A nanobody against a Capnocytophaga lipocalin-like protein

The binder covered a stretch of β-strands and adjoining loops on a lipocalin-like domain-containing protein from Capnocytophaga, a surface mixing hydrophobic and charged side chains. Nothing was measured in a lab: the structures were predicted, and each effect was judged from a computed score for the interface.

Target sequence: MRKLVGLAAVLALMGACSKKNASLEGNWKIGTITVNGKTQPLDDCTQKTYLSFGKDSITYHSFVAFDNCKENISSLAYVATSDSIKVTNELKRIERSHYQIKGDTLTITDEAEIRGQKLVSKVKLIRMTSDK

Starting nanobody: EVQLVESGGGLVQPGGSLRLSCAASGFTLGDADNGWFRQAPGQEREFVALILPSVDLEDYSDSARGRFTISRDNAKNTVYLQMNSLKPEDTGVYFCAAIDPFFRRLRNRSRYWGQGTQVTVSS

In silico complex, binder last:
């Protein structure tokens, strides 16, 4: 009696390369904001703001002084490419922002043109850890 | 509580002027961006004007530019929309909004809306 044990020896895929630092998923705390290169002051409430990127949604945890530091939670569906994020806003308009991840820093860049002048806003966020 | 109360709407003839006011309570204007939006019957709400205190700039829709002026009076905690050279296509309900000053493209534009004021431009 011969049993052929198939040589389906498990090829354990060890060391699957994941570019964690290139992934948008996770929680990102507001760090610095510049507008046309000028650093913007942030009050203590706004400094608590963070974004949670899921697979297909962004959840905003925003804190503002004008609402007595009350957390406002809202979510939007998003689609990302290697360098841009697309959302459909509350007015049913598609908005696009450029993004870049370098290490634990996410930079989101928005450009607008106002009276022929370019307005470049950069928001730098720092990846949050879930422990400690 | 945060409240936004619009006023100054009404019936006006083409070429006329109106000044809309948006009185804020529960917060200081200098902490928010502010916008005016409008909605005509059967249409989606559309952008009219935006004031960005952090960069001391104002922005306008193409239809508003040159005719409308957004401004603030911090002493009265009030945002204004001066509307000149009014046209029938300016008819609609005008809404004031308080907008978080950051992530303008990656979030809903407005945290709070007022209830609106009617503007009717008719002969």
């Amino acid at each position: 009696m011969r049993k052929l044990v198939g040589l389906a020896a498990v090829l354990a895929l060890m060391g699957a390369c994941s570019k964690k630092n290139a992934s948008l998923e996770g929680n990102w705390k507001i760090g610095t904001i510049t507008v046309n290169g000028k650093t913007q002051p942030l009050d203590d409430c706004t400094q608590k703001t963070y974004l949670s990127f899921g697979k297909d949604s962004i959840t905003y945890h925003s804190f503002v002084a004008f609402d007595n530091c009350k957390e406002n939670i809202s979510s939007l569906a998003y689609v990302a490419t290697s360098d841009s994020i697309k959302v459909t806003n509350e007015l049913k308009r598609i908005e696009r922002s450029h993004y870049q991840i370098k290490g634990d820093t996410l930079t989101i860049t928005d450009e607008a043109e106002i009276r022929g002048q370019k307005l470049v806003s950069k928001v730098k966020l720092i990846r949050m850890t879930s422990d400690k | 509580e945060v409240q936004l109360v619009e006023s100054g709407g009404g019936l006006v003839q083409p070429g006329g002027s109106l000044r809309l006011s948006c009185a804020a309570s529960g917060f200081t204007l200098g902490d928010a961006d502010n916008g005016w939006f409008r909605q005509a019957p059967g249409q989606e709400r559309e952008f009219v004007a935006l004031i960005l205190p952090s960069v001391d700039l104002e922005d306008y829709s193409d239809s508003a530019r040159g005719r409308f002026t957004i401004s603030r009076d911090n002493a009265k905690n009030t945002v204004y929309l001066q509307m000149n050279s009014l046209k029938p296509e300016d008819t609609g309900v005008y809404f004031c909004a308080a907008i978080d000053p950051f992530f303008r493209r990656l979030r809903n534009r407005s945290r709070y809306w007022g209830q609106g004021t009617q503007v009717t431009v008719s002969s």

Numbering runs sequentially along each chain and follows no antibody scheme. Every swap was made in the binder, on the best design so far, called the parent sequence.

1. Phe102Leu replaced a CDR3 ring that lay against target Ile33, Leu42 and Thr46. Computed binding went down sharply. The mutant could not be placed reliably, and leucine may have filled this largely hydrophobic patch less well.

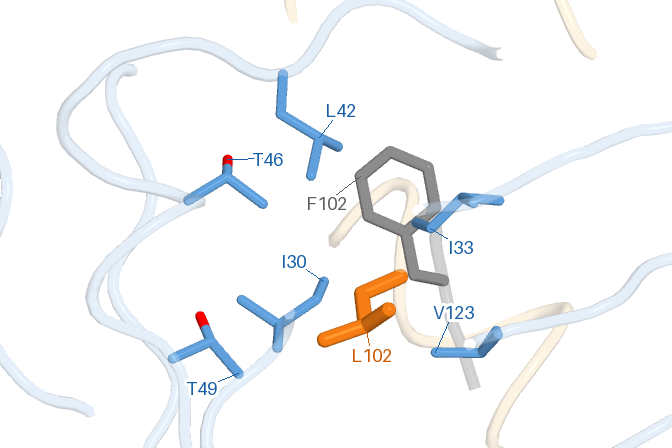
Phe102Leu near target Ile33, Leu42 and Thr46, with the old side chain gray, the new one orange and target residues blue. These views use one predicted model apiece and draw its polar contacts as dashes; only those that persist from model to model count as bonds in the text.

2. Val55Gly removed a CDR2 side chain that touched target Val35 and Leu119. The calculation strongly disfavored it. No dependable complex emerged, perhaps because glycine gave up hydrophobic contact and loosened the loop.

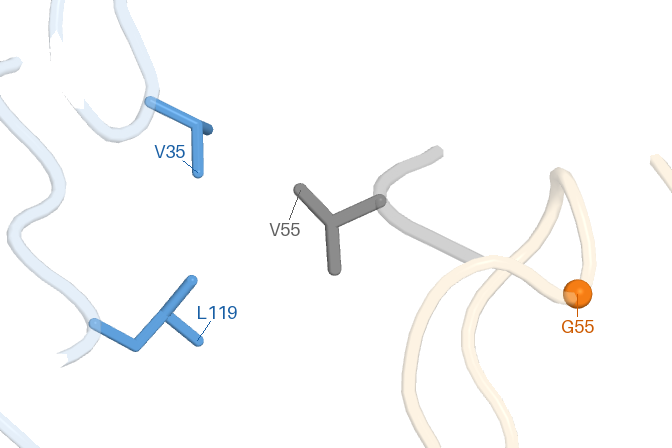
Val55Gly, laid onto the earlier pose, beside target Val35 and Leu119.

3. Asp31Tyr changed a CDR1 residue resting on target Phe66. It was predicted to be harmful. Tyrosine only grazed target Pro41, and the binder shifted, losing hydrogen bonds to target Ser62. The ring was possibly too bulky for the original arrangement.

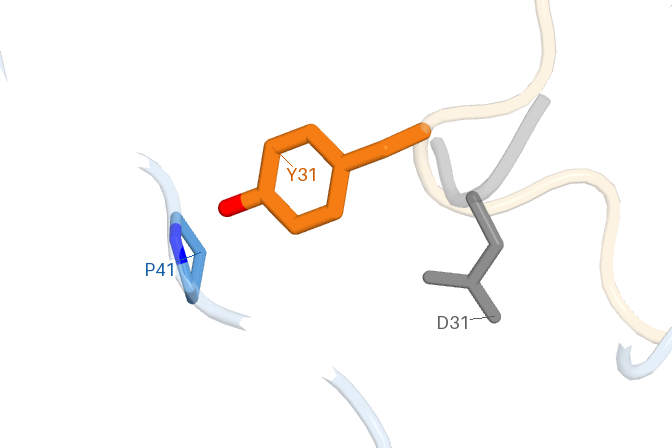
Asp31Tyr near target Pro41, with the old binder laid onto the new pose.

4. Tyr112Ile altered a CDR3 residue that contacted target Phe66 and hydrogen-bonded to target Asp67. This mutant was inferior by the score. Isoleucine kept only the Phe66 contact, suggesting that tyrosine's reach and hydroxyl suited this loop.

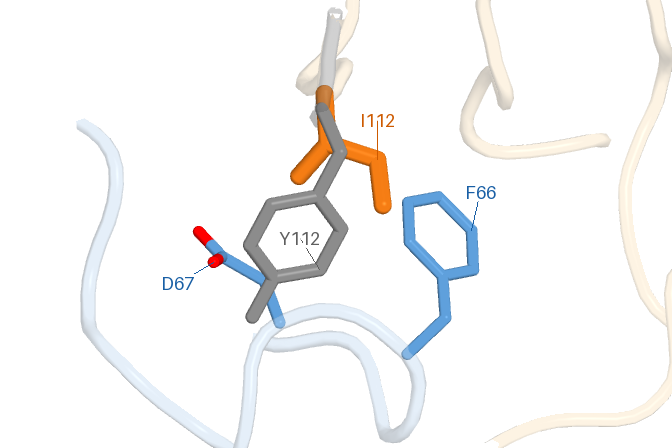
Tyr112Ile beside target Phe66 and Asp67, with the old binder laid onto the new pose.

5. Asp31Glu + Asp59Asn + Arg107Tyr + Ser110Asp changed residues that met target Phe66, Ile114, Tyr60 and Glu90, respectively. Computed binding fell steeply. With no trustworthy structure, the loss could not be traced to any one swap.

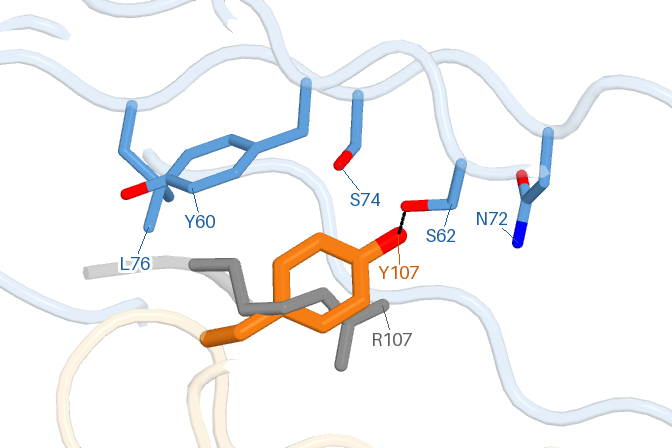
Arg107Tyr near target Tyr60, Ser74 and Leu76.

6. Arg107Ala shortened a residue that leaned on target Tyr60 and made a backbone hydrogen bond to it. The swap was predicted to be helpful and entered the parent sequence. Alanine just brushed target Tyr60 and Leu76, while binder Asn108 settled against Leu76. Arginine had formed no salt bridge, so removing an unpaired charge may have helped.

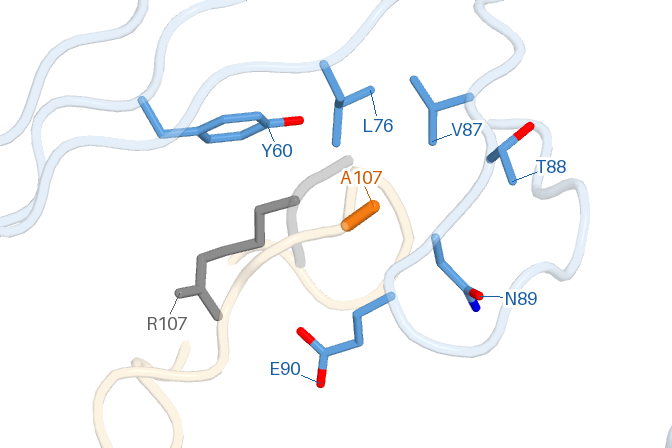
Arg107Ala near target Tyr60, Leu76 and Val87.

7. Ile99Leu reshaped a side chain at the fringe of target Phe66. It was predicted to be harmless but no better, and was not kept. Leucine made equally faint contact, which probably explained the indifference.

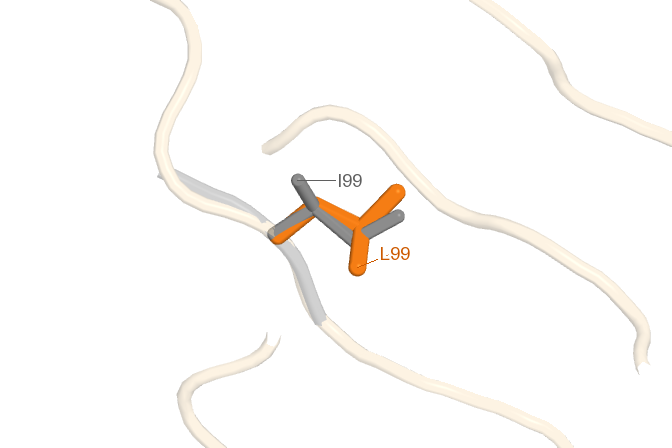
Ile99Leu, with no target residue close enough to draw.

8. Phe103Asp + Arg104Tyr + Arg105Tyr + Arg109Tyr rewrote the middle of CDR3. Phe103 had nestled among target Ile30, Leu51, Tyr60, Val123 and Leu125, Arg105 had a salt bridge to target Glu95, and the other two arginines made only glancing contacts. The calculation favored this mutant, which became the parent sequence. In a shifted pose, Tyr105 lay on target Ile33, Val35 and Ser121, while Tyr109 met target Asn89 and Leu91 and hydrogen-bonded to Glu95 and, through backbone, Glu90. Binder Asp103 and Tyr104 hardly engaged. The new tyrosine contacts may have outweighed the lost phenylalanine, though no swap was tested alone.

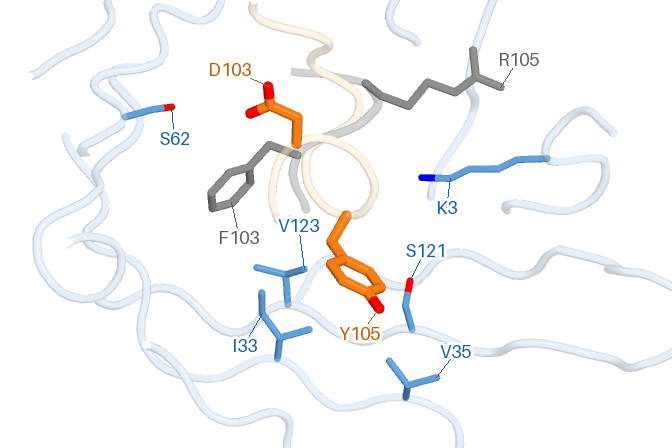
Arg105Tyr and Phe103Asp near target Ile33, Val35, Ser62 and Ser121, with the old binder laid onto the new pose.

9. Gly26Val + Tyr105Phe + Tyr109Phe + Ser110Asn took the hydroxyls off those two engaged tyrosines and changed residues that skimmed target Phe66 and Asn72. The set was far inferior by the score. Phe105 retained its contacts and Asn110 hydrogen-bonded to target Asn72, but Val26 found no steady partner and Phe109 held only target Asn89. Losing the bond to target Glu95 was one plausible contributor.

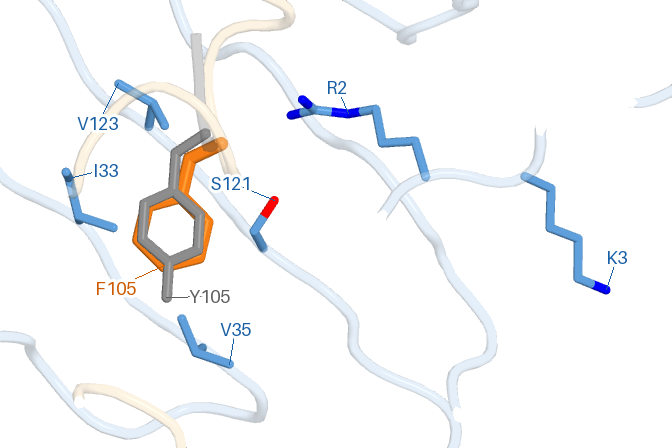
Tyr105Phe against target Ile33, Val35 and Ser121.

10. Ser110Lys lengthened a residue in light contact with target Asn72, Ser74 and Glu90. Computed binding went down. Lysine reached Asn72, but binder Phe47 and Leu50 left target Leu91, hinting that the long side chain disturbed the fit elsewhere.

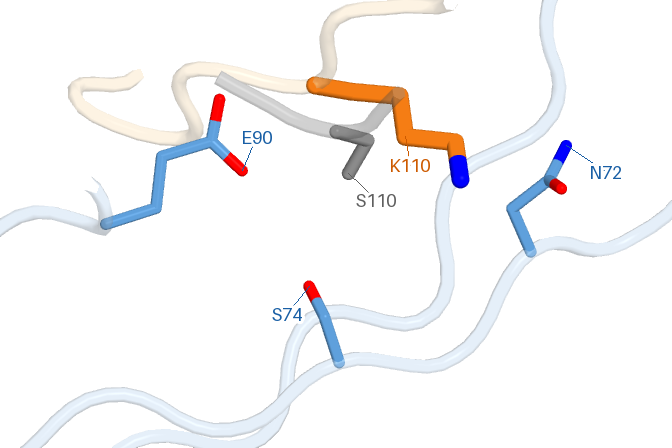
Ser110Lys near target Asn72, Ser74 and Glu90.

11. Glu58Phe + Phe102Leu + Asn108Leu + Tyr112Trp spanned CDR2 and CDR3. Glu58 had no stable partner, Phe102 occupied its hydrophobic patch, and Asn108 and Tyr112 hydrogen-bonded to target Ser74 and Asp67, respectively. The combination was predicted to be very harmful. The binder moved and both hydrogen bonds vanished, although tryptophan still covered the target's Phe66 loop. Those losses may have compounded the cost of Phe102Leu.

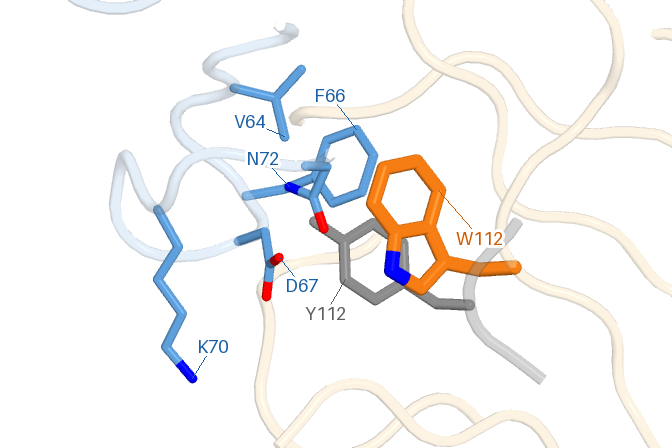
Tyr112Trp beside target Val64, Phe66, Asp67 and Asn72.

12. Val55Gly + Asp56Asn + Phe102Leu + Ala107Lys changed residues touching target Ile114, Arg115, the Ile33 patch and Glu95, respectively. The calculation heavily disfavored the mutant. Lys107 gained a salt bridge to target Asp110, but Asn56 lost one to target Arg115, and Gly55 made no lasting contact. Val55Gly and Phe102Leu, each harmful alone earlier, were likely contributors.

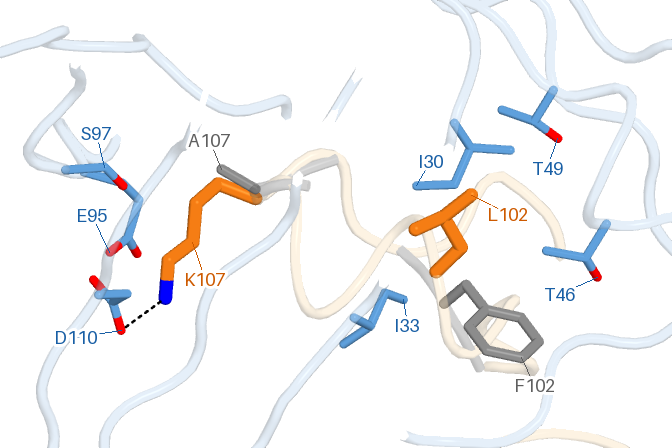
Phe102Leu and Ala107Lys near target Ile33, Thr46, Glu95 and Asp110.

13. Phe102Leu came up alone again, in a parent sequence whose ring still met target Ile33, Leu42 and Thr46. By the score, the mutant was inferior. Leucine added target Ile30 and Thr49 but lost Leu42, so the ring's shape apparently mattered more than having extra neighbors.

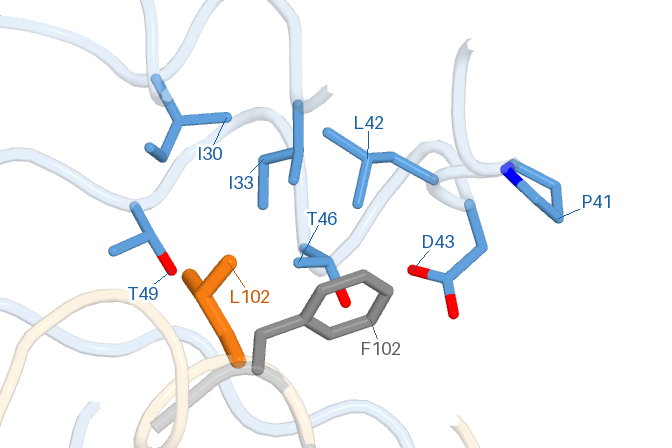
Phe102Leu among target Ile30, Ile33, Leu42, Thr46 and Thr49.

14. Asn108Ser trimmed a residue that touched target Tyr60 and hydrogen-bonded to target Ser74. Computed binding stayed about level, and the parent sequence stood. Serine kept the Tyr60 contact, and new backbone hydrogen bonds from binder Ala107 and Tyr109 may have offset the losses.

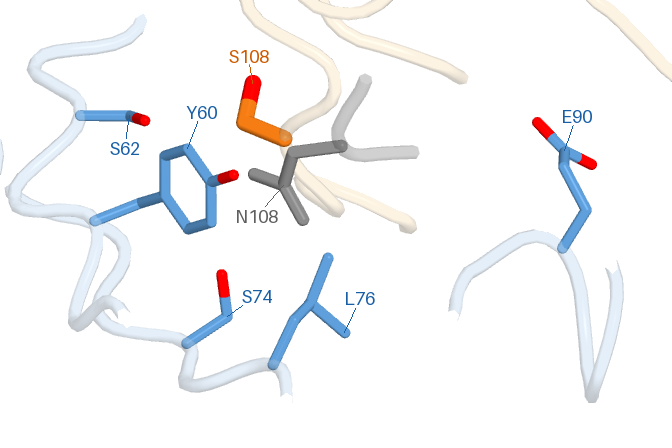
Asn108Ser near target Tyr60, Ser62 and Ser74.

15. Ala32Ser + Leu50Val + Tyr104Leu + Arg111Asp altered residues that met target Phe66, Leu91, Ile114 (faintly) and Glu90, respectively. Together they were predicted to be harmful. Ser32 kept its contact, Val50 and Leu104 had no consistent partner, and Asp111 sat near the likewise negative target Glu90. Repulsion and lost packing could both have contributed.

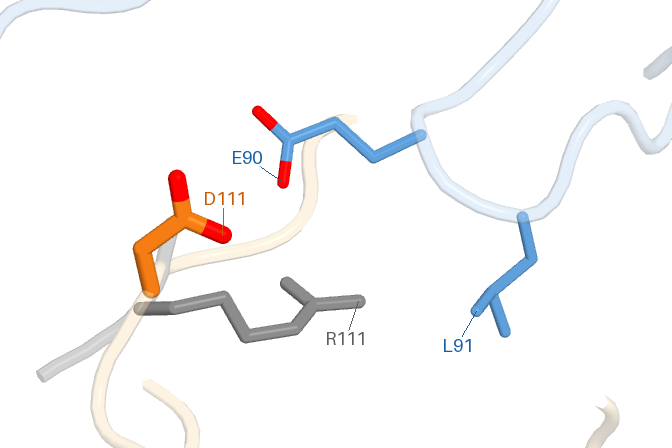
Arg111Asp beside target Glu90 and Leu91.

16. Ala107Lys, now alone, extended a side chain that rested on target Glu95. Computed binding went up, and the swap was kept. Lysine formed salt bridges with target Glu95 and Asp110, plus a backbone hydrogen bond to target Tyr60. Unlike the starting arginine, it found acidic partners, perhaps because the loop now sat differently. Its companions in mutant 12 had probably masked this benefit.

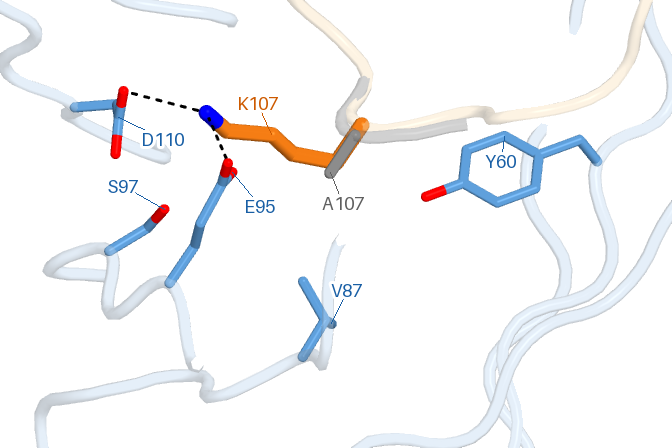
Ala107Lys near target Tyr60, Glu95 and Asp110.

Mutant 16 was the best design, far superior to the start by the score. It carried Phe103Asp + Arg104Tyr + Arg105Tyr + Arg107Lys + Arg109Tyr.

Final sequence: EVQLVESGGGLVQPGGSLRLSCAASGFTLGDADNGWFRQAPGQEREFVALILPSVDLEDYSDSARGRFTISRDNAKNTVYLQMNSLKPEDTGVYFCAAIDPFDYYLKNYSRYWGQGTQVTVSS

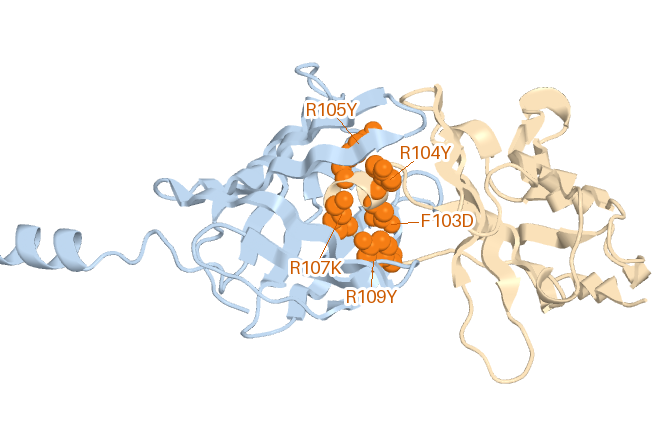
The final complex, with the target pale blue, the binder pale orange and side chains that differ from the start as orange spheres.

The predictions favored an interface carried mainly by CDR3. Single swaps supported phenylalanine at binder position 102 for the target's Ile33 and Leu42 patch, lysine at 107 for target Glu95 and Asp110, and tyrosine at 112 for target Phe66 and Asp67. Binder Tyr105, covering target Ile33 and Val35, and binder Tyr109, hydrogen-bonding to target Glu95, were supported only as part of a group. Binder positions 99 and 108 tolerated conservative changes.

The calculation disfavored leucine at binder position 102, isoleucine at 112, tyrosine at 31, lysine at 110 and, at least in the starting pose, glycine at 55. Less directly, it argued against placing an acid beside target Glu90 or giving up the binder's salt bridge to target Arg115.